The target is the ribonuclease P protein component from Acholeplasmataceae: MNKEYIIKNQNEIDALFGKKNKIANQYFNILYQSNESHFRFAISVGKKYGNAVERNLIKRRIRHILHSIKEKILAFDFVVVCKANAKSLNYEEMSNTLKELLLKANIMEERNVQEI

The starting design is a 75-residue minibinder: SILDEIKAMLEELQRIAAPKYKAQIDKKIRLYEEVDGALADPNTSEGGRGRAYYYKNKLHEASRRLLEKVRAENQ

Modelled complex:
Amino acid sequence: MNKEYIIKNQNEIDALFGKKNKIANQYFNILYQSNESHFRFAISVGKKYGNAVERNLIKRRIRHILHSIKEKILAFDFVVVCKANAKSLNYEEMSNTLKELLLKANIMEERNVQEI
Amino acid sequence: SILDEIKAMLEELQRIAAPKYKAQIDKKIRLYEEVDGALADPNTSEGGRGRAYYYKNKLHEASRRLLEKVRAENQ
Repeated sequence: MNKEYIIKNQNEIDALFGKKNKIANQYFNILYQSNESHFRFAISVGKKYGNAVERNLIKRRIRHILHSIKEKILAFDFVVVCKANAKSLNYEEMSNTLKELLLKANIMEERNVQEI
Repeated sequence: SILDEIKAMLEELQRIAAPKYKAQIDKKIRLYEEVDGALADPNTSEGGRGRAYYYKNKLHEASRRLLEKVRAENQ
């Protein structure tokens, strides 16, 4: 995933936590806001989730999942907040659960963007 | 603006493109109207705004590419 799709600025990440646009399930919270460009994201994994290896593993899996659907993601800034329960998920389960939230929030289309 | 650029490109396409492009151009015009309407309406939802911005950017690039292709064919 290119760096242009990653929110690096902590103030921008913090601003998303201050917004009212939030959706959640037992594994993830997603905080989001529309933007005028292309999607950008950050991943938040608290130290209570696990050690550095475990936190990096879930970050890597989420990046891979988002990359696989990047053509379906609309113009939003969003943060994926990982809850401890997410440790129990394998890759396919994590992918399905994350996509469910993205679809409910209208961050993601169900189909690839049709050719215009 | 980006929307003004899209409109101008689609109007030019309507003037100069061969009939085989009409359906494709008409689809782009309908999408342009949808996007323009959504962004002009202050009641458009957060989801609707993100969708409209996404399609605005895609439509701009797609319209530019089609116009370049048509101009090259007409030379």

The site combines target strands (Tyr32 to Ser34, Phe76), loops (Asn35 to Ser37, Ile73 to Ala75, Glu109) and the C-terminal end around Val113 and Ile116. The binder meets it mainly with helix 3, assisted by helix 2. All structures and binding effects here are computed, and nothing has been measured. Each variant is built on the template, the best design so far, and every swap is in the binder.

## Positions 50, 55 and 57

What happens with Gly50 to Trp, Tyr55 to Lys and Asn57 to Leu, all in helix 3?

The variant scores far below the template, with no reliable pose. Gly50 had hydrogen-bonded backbone to backbone with target Ala75, an approach that probably leaves little room for tryptophan. Tyr55 had bonded to target Glu109 and packed against Val113 and Ile116. Asn57 had bonded to the target backbone at Glu36 and Ser37, which leucine's side chain cannot do. Any of these swaps could be responsible.

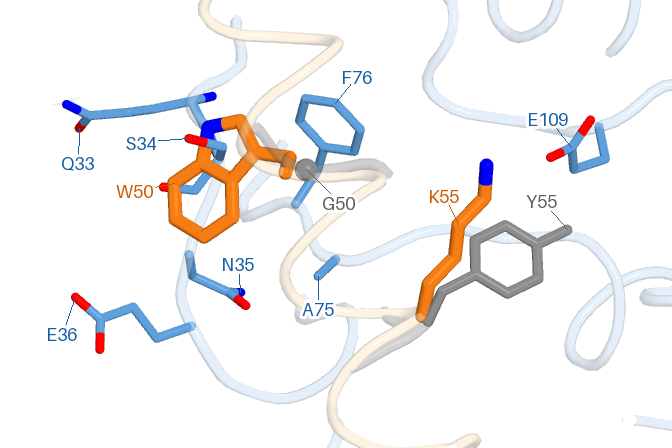
Gly50 to Trp and Tyr55 to Lys, overlaid on the earlier pose near target Ala75 and Glu109, with old side chains gray, new ones orange and target residues blue. Only one of the repeated predictions is pictured each time, with dashes for its possible hydrogen bonds; some don't hold up in repeat predictions, and the text doesn't count them.

## Positions 24, 37 and 47

How does Gln24 to Glu fare together with Gly37 to Ala and Gly47 to Asn?

Computed binding goes up, and this variant becomes the template. In helix 3, Gly47 only grazed target Phe76 and Asn106, whereas asparagine hydrogen-bonds to the backbone of Ala105 and rests against Asn106. In helix 2, position 24 still just brushes target Ile116 and position 37 has no lasting contact. Binder Lys58 also gains a salt bridge to target Glu71. Asn47 is a plausible contributor, but its effect is not isolated.

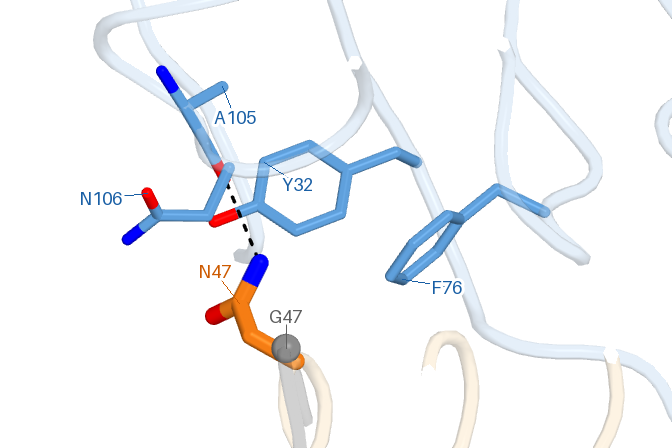
Gly47 to Asn beside target Tyr32, Phe76, Ala105 and Asn106.

## Position 56

What does Lys56 to Arg do in helix 3?

It scores above the template and is carried forward. Lysine had no stable contact, while arginine hydrogen-bonds to the backbone of target Glu36. The charge is unchanged, so the gain probably comes from arginine's longer reach and broad hydrogen-bonding tip.

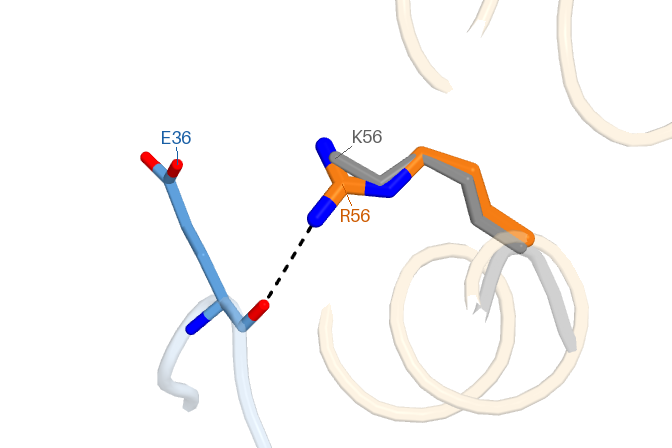
Lys56 to Arg beside target Glu36.

## Position 18

Does Ala18 to Ser, in a loop, matter?

The variant scores about level with the template, which stays. Neither residue holds a contact with the target, so the added hydroxyl has no evident partner there.

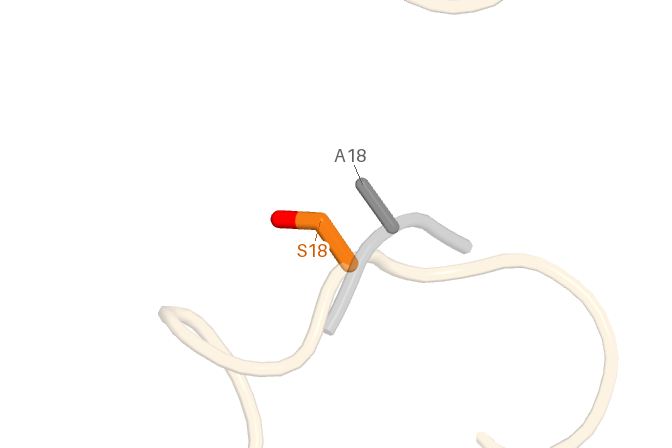
Ala18 to Ser, with no target residue close enough to draw.

## Positions 50, 53 and 58

What follows from Gly50 to Leu, Tyr53 to Met and Lys58 to Glu in helix 3?

Computed binding drops sharply, and no dependable pose emerges. Leucine adds bulk where the binder backbone met target Ala75. Methionine removes the ring that lay on target Asn35 and Glu36. Lys58 had packed on target Ile116, and its replacement puts negative charge near Glu71. The effects cannot be separated.

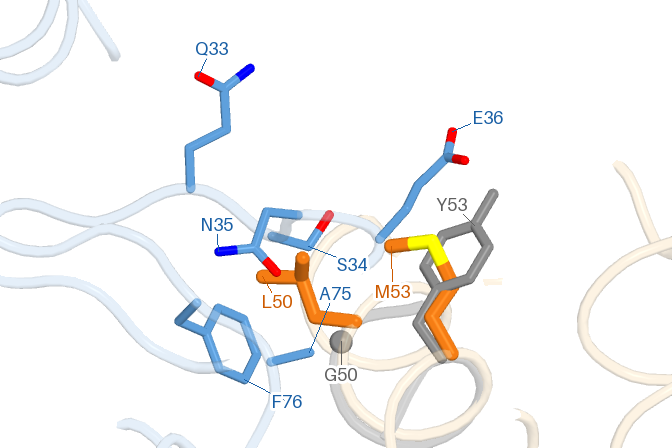
Gly50 to Leu and Tyr53 to Met, overlaid on the earlier pose near target Asn35, Glu36 and Ala75.

## Position 53

What about Tyr53 to Gln alone?

This variant falls far below the template. Tyrosine packed against target Asn35 and Glu36, but glutamine keeps only Glu36. A broad, flat ring seems to cover this loop in a way that a slimmer, flexible side chain does not.

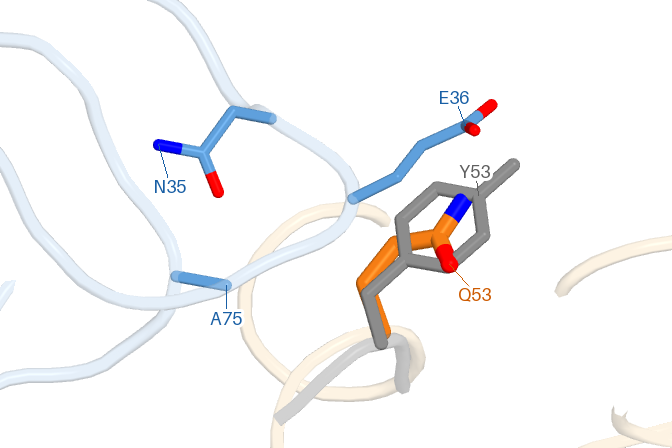
Tyr53 to Gln beside target Asn35, Glu36 and Ala75.

## Position 48

How does helix 3 respond to Gly48 to Ala?

Computed binding is essentially unchanged, and the template stays. Alanine generally suits a helix better than glycine, but neither engages the target here.

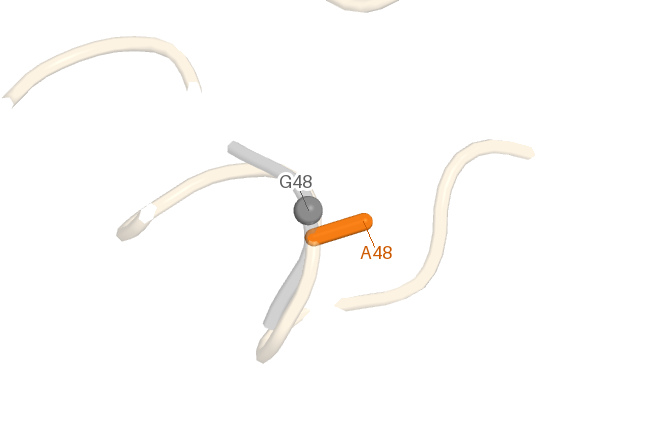
Gly48 to Ala, with no target residue within drawing range.

## Positions 46, 55 and 56

Where do Glu46 to Leu, Tyr55 to Leu and Arg56 to Met leave the design?

It scores far below the template and has no trustworthy pose. These helix 3 residues had all made hydrogen bonds to the target: Glu46 to the side chain and backbone of Ser34, Tyr55 to Glu109, and Arg56 to the backbone of Glu36. Hydrophobic replacements cannot keep those bonds, which likely explains the collective loss.

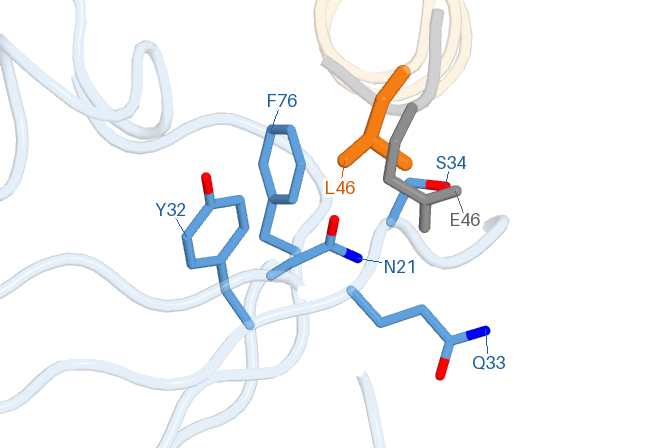
Glu46 to Leu beside target Tyr32, Gln33 and Ser34.

## Positions 28, 46 and 59

What comes of Lys28 to Glu, Glu46 to Ala and Leu59 to Ala?

Computed binding goes down steeply, with the pose left uncertain. Lys28, in helix 2, had bonded to the backbone of target Ile116, the chain's last residue, whose terminal carboxylate could repel glutamate. Alanine at 46 cannot keep the side-chain bonding to target Ser34, and alanine at 59 offers Ile116 less packing surface than leucine did. No single swap can be blamed.

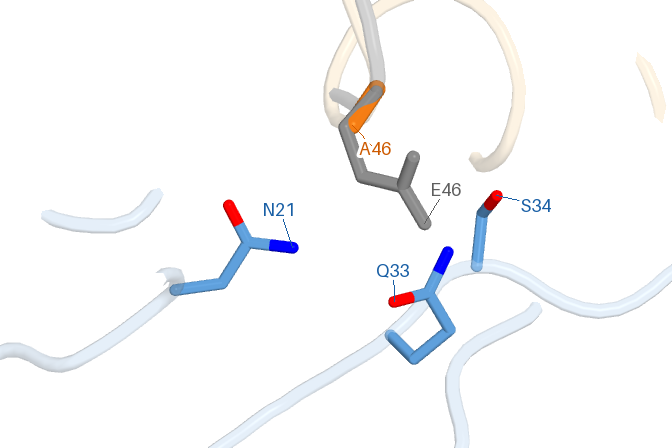
Glu46 to Ala beside target Asn21, Gln33 and Ser34.

## Position 23

What is the effect of Ala23 to Lys in helix 2?

The two designs score much the same, so the swap is not kept. Like alanine, lysine makes no persistent contact with the target.

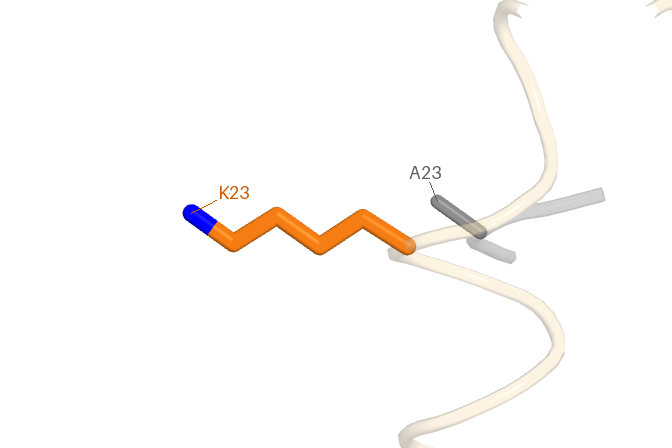
Ala23 to Lys, with no target residue near enough to show.

## Positions 46, 51 and 59

How do Glu46 to Arg, Arg51 to Gln and Leu59 to Glu work together in helix 3?

The variant lands far below the template, without a credible pose. Arginine reverses the charge of the residue that bonded to target Ser34. Glutamine cannot keep Arg51's salt bridge to target Glu109, and glutamate at 59 puts charge against hydrophobic Ile116. Each mismatch may contribute.

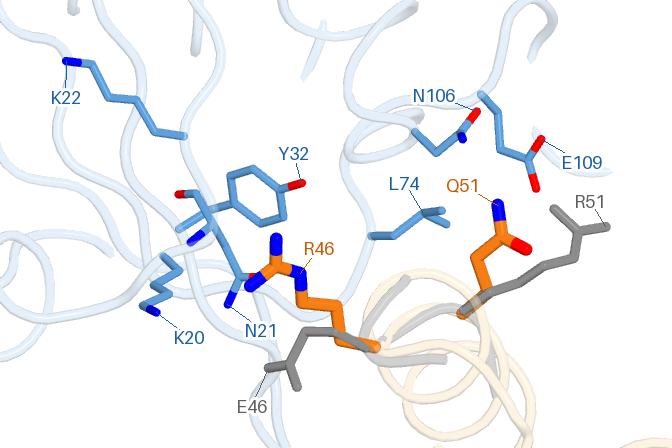
Glu46 to Arg and Arg51 to Gln, overlaid on the earlier pose near target Asn21, Tyr32, Leu74 and Glu109.

## Position 51

What changes with Arg51 to His?

Computed binding goes down. Histidine still packs on target Leu74, but the salt bridge to Glu109 becomes a hydrogen bond, and binder Tyr55 loses its packing on target Ile116. Shorter and mostly uncharged, histidine appears to be only a partial substitute.

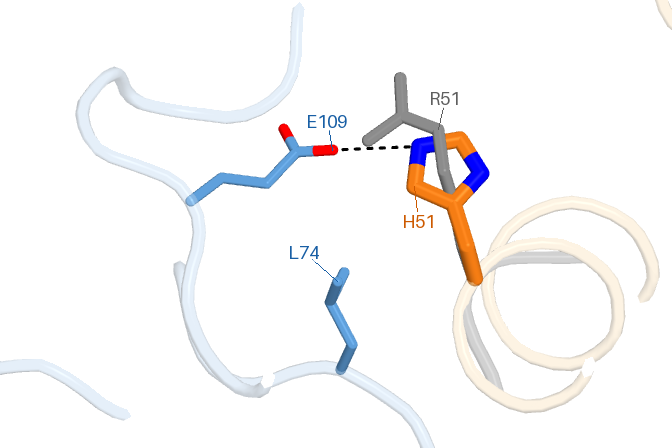
Arg51 to His beside target Leu74 and Glu109.

## Positions 14, 18 and 58

What results from Gln14 to Lys, Ala18 to Ser and Lys58 to His?

This combination scores above the template and replaces it. Lys58 packed on target Ile116, while histidine packs on both Val113 and Ile116, so a compact ring may suit this hydrophobic patch. Positions 14, in helix 1, and 18 have no steady target contact, and Ser18 alone made no clear difference. His58 is the likeliest cause, though it is never tested alone.

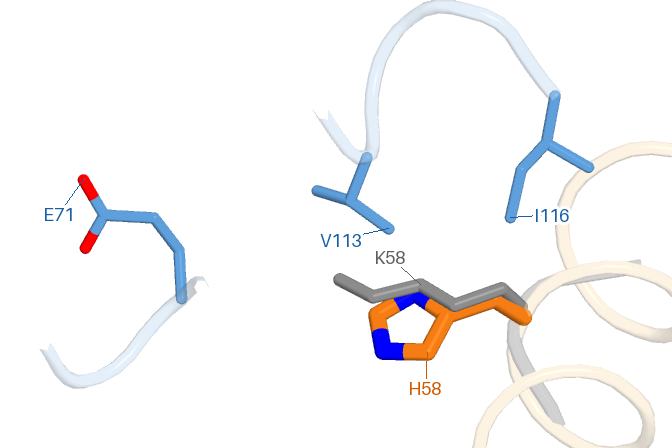
Lys58 to His beside target Glu71, Val113 and Ile116.

## Position 50

What does Gly50 to Pro do by itself?

Computed binding falls a long way. Proline packs against target Ser34, Ala75 and Phe76, but it lacks a backbone NH, and the hydrogen bond to Ala75 disappears. Binder Glu46 also loses its bonds to target Ser34 and its packing on Gln33. Together with the tryptophan and leucine variants, this suggests that the close fit depends on glycine's small size and available backbone.

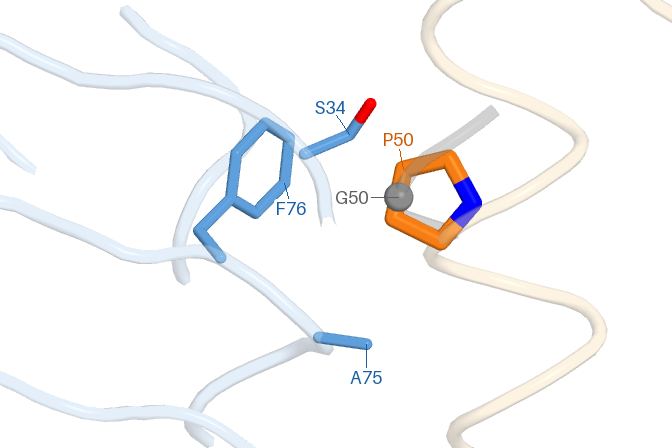
Gly50 to Pro beside target Ser34, Ala75 and Phe76.

## Positions 28, 46 and 54

How does the design take Lys28 to Glu, Glu46 to Gln and Tyr54 to Phe?

It scores far below the template. Position 28 loses its bond to the backbone of target Ile116, and binder His58 and Leu59 stop packing on that residue, although Tyr55 gains contact with target Val113. Phe54 still rests on target Ile73, Leu74 and Val113, but lacks the hydroxyl that bonded to Glu71's backbone. Gln46 keeps the bonds to target Ser34 and adds bonding to Gln33, while losing Asn21. The contacts point toward positions 28 and 54 without settling the cause.

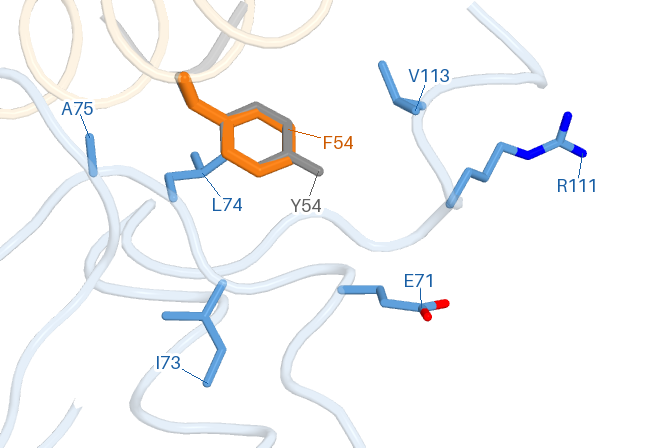
Tyr54 to Phe beside target Glu71, Ile73, Leu74 and Val113.

## Positions 46, 57 and 59

What do Glu46 to Thr, Asn57 to Leu and Leu59 to His produce?

Computed binding goes far down, and the binder cannot be placed with confidence. Threonine may be too short to reach target Ser34 as glutamate did. Leucine gives up the amide that bonded to the target backbone at Glu36 and Ser37, and histidine brings polarity to Ile116. Their individual shares are unknown.

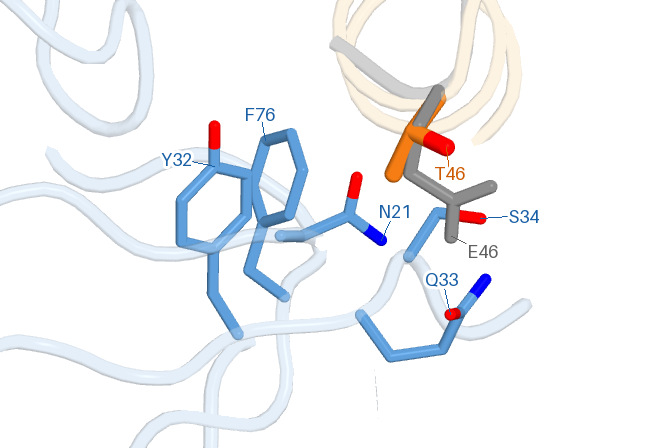
Glu46 to Thr beside target Asn21, Gln33 and Ser34.

## Positions 27, 31 and 59

What happens with Lys27 to His, Leu31 to Val and Leu59 to Ile?

The variant scores below the template. In helix 2, Lys27 bonded to the backbone of target Glu115, which histidine only skims. Val31 still packs on target Ile116, but Ile59 hardly reaches it, and binder Lys28 loses its bond there. Binder Tyr55 gains contact with target Val113, yet the shorter reach of the new side chains seems to loosen the hold on the target's end.

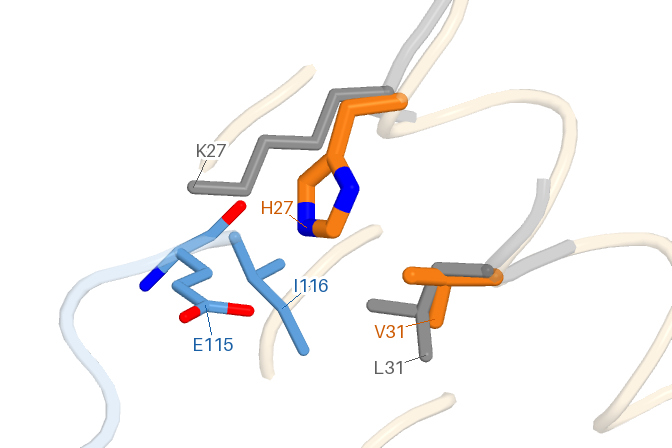
Lys27 to His and Leu31 to Val beside target Glu115 and Ile116.

## The resulting design

The best design carries Gln14 to Lys, Ala18 to Ser, Gln24 to Glu, Gly37 to Ala, Gly47 to Asn, Lys56 to Arg and Lys58 to His. It scores far above the starting design, and its interface is predicted with confidence.

Its sequence is: SILDEIKAMLEELKRIASPKYKAEIDKKIRLYEEVDAALADPNTSENGRGRAYYYRNHLHEASRRLLEKVRAENQ

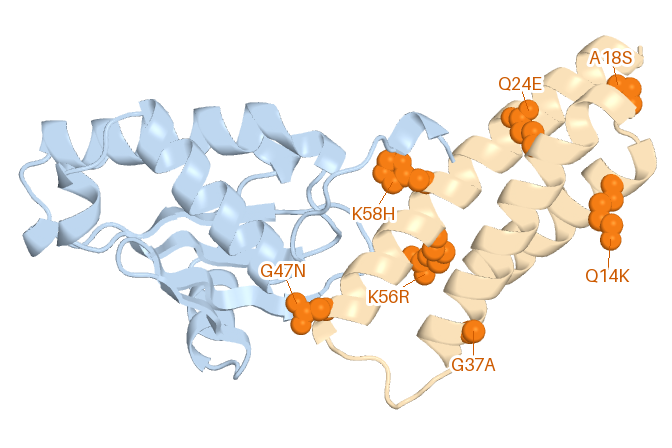
The whole final complex, with the target pale blue, the binder pale orange and side chains that differ from the start as orange spheres.

## What this target wants

The predictions favor a closely fitted helix 3. Single swaps give the clearest support: glycine at 50 against target Ala75, arginine at 51 for Glu109, tyrosine at 53 over Asn35 and Glu36, and arginine at 56 for the Glu36 backbone.

Grouped swaps and modelled contacts suggest keeping polar partners around that core: Glu46 for target Ser34, Asn47 for Tyr32 and Ala105, Tyr54 for Glu71, Tyr55 for Glu109, and Asn57 for Glu36 and Ser37. At the target's C-terminal end, they favor binder Lys27 and Lys28 for backbone bonds, with Leu31, His58 and Leu59 packing around Ile116.

The predictions argue against bulk or proline at 50, hydrophobic replacements for the hydrogen-bonding side chains, and acidic or shortened residues facing target Ile116. Single swaps away from the interface, at 18, 23 and 48, make little computed difference.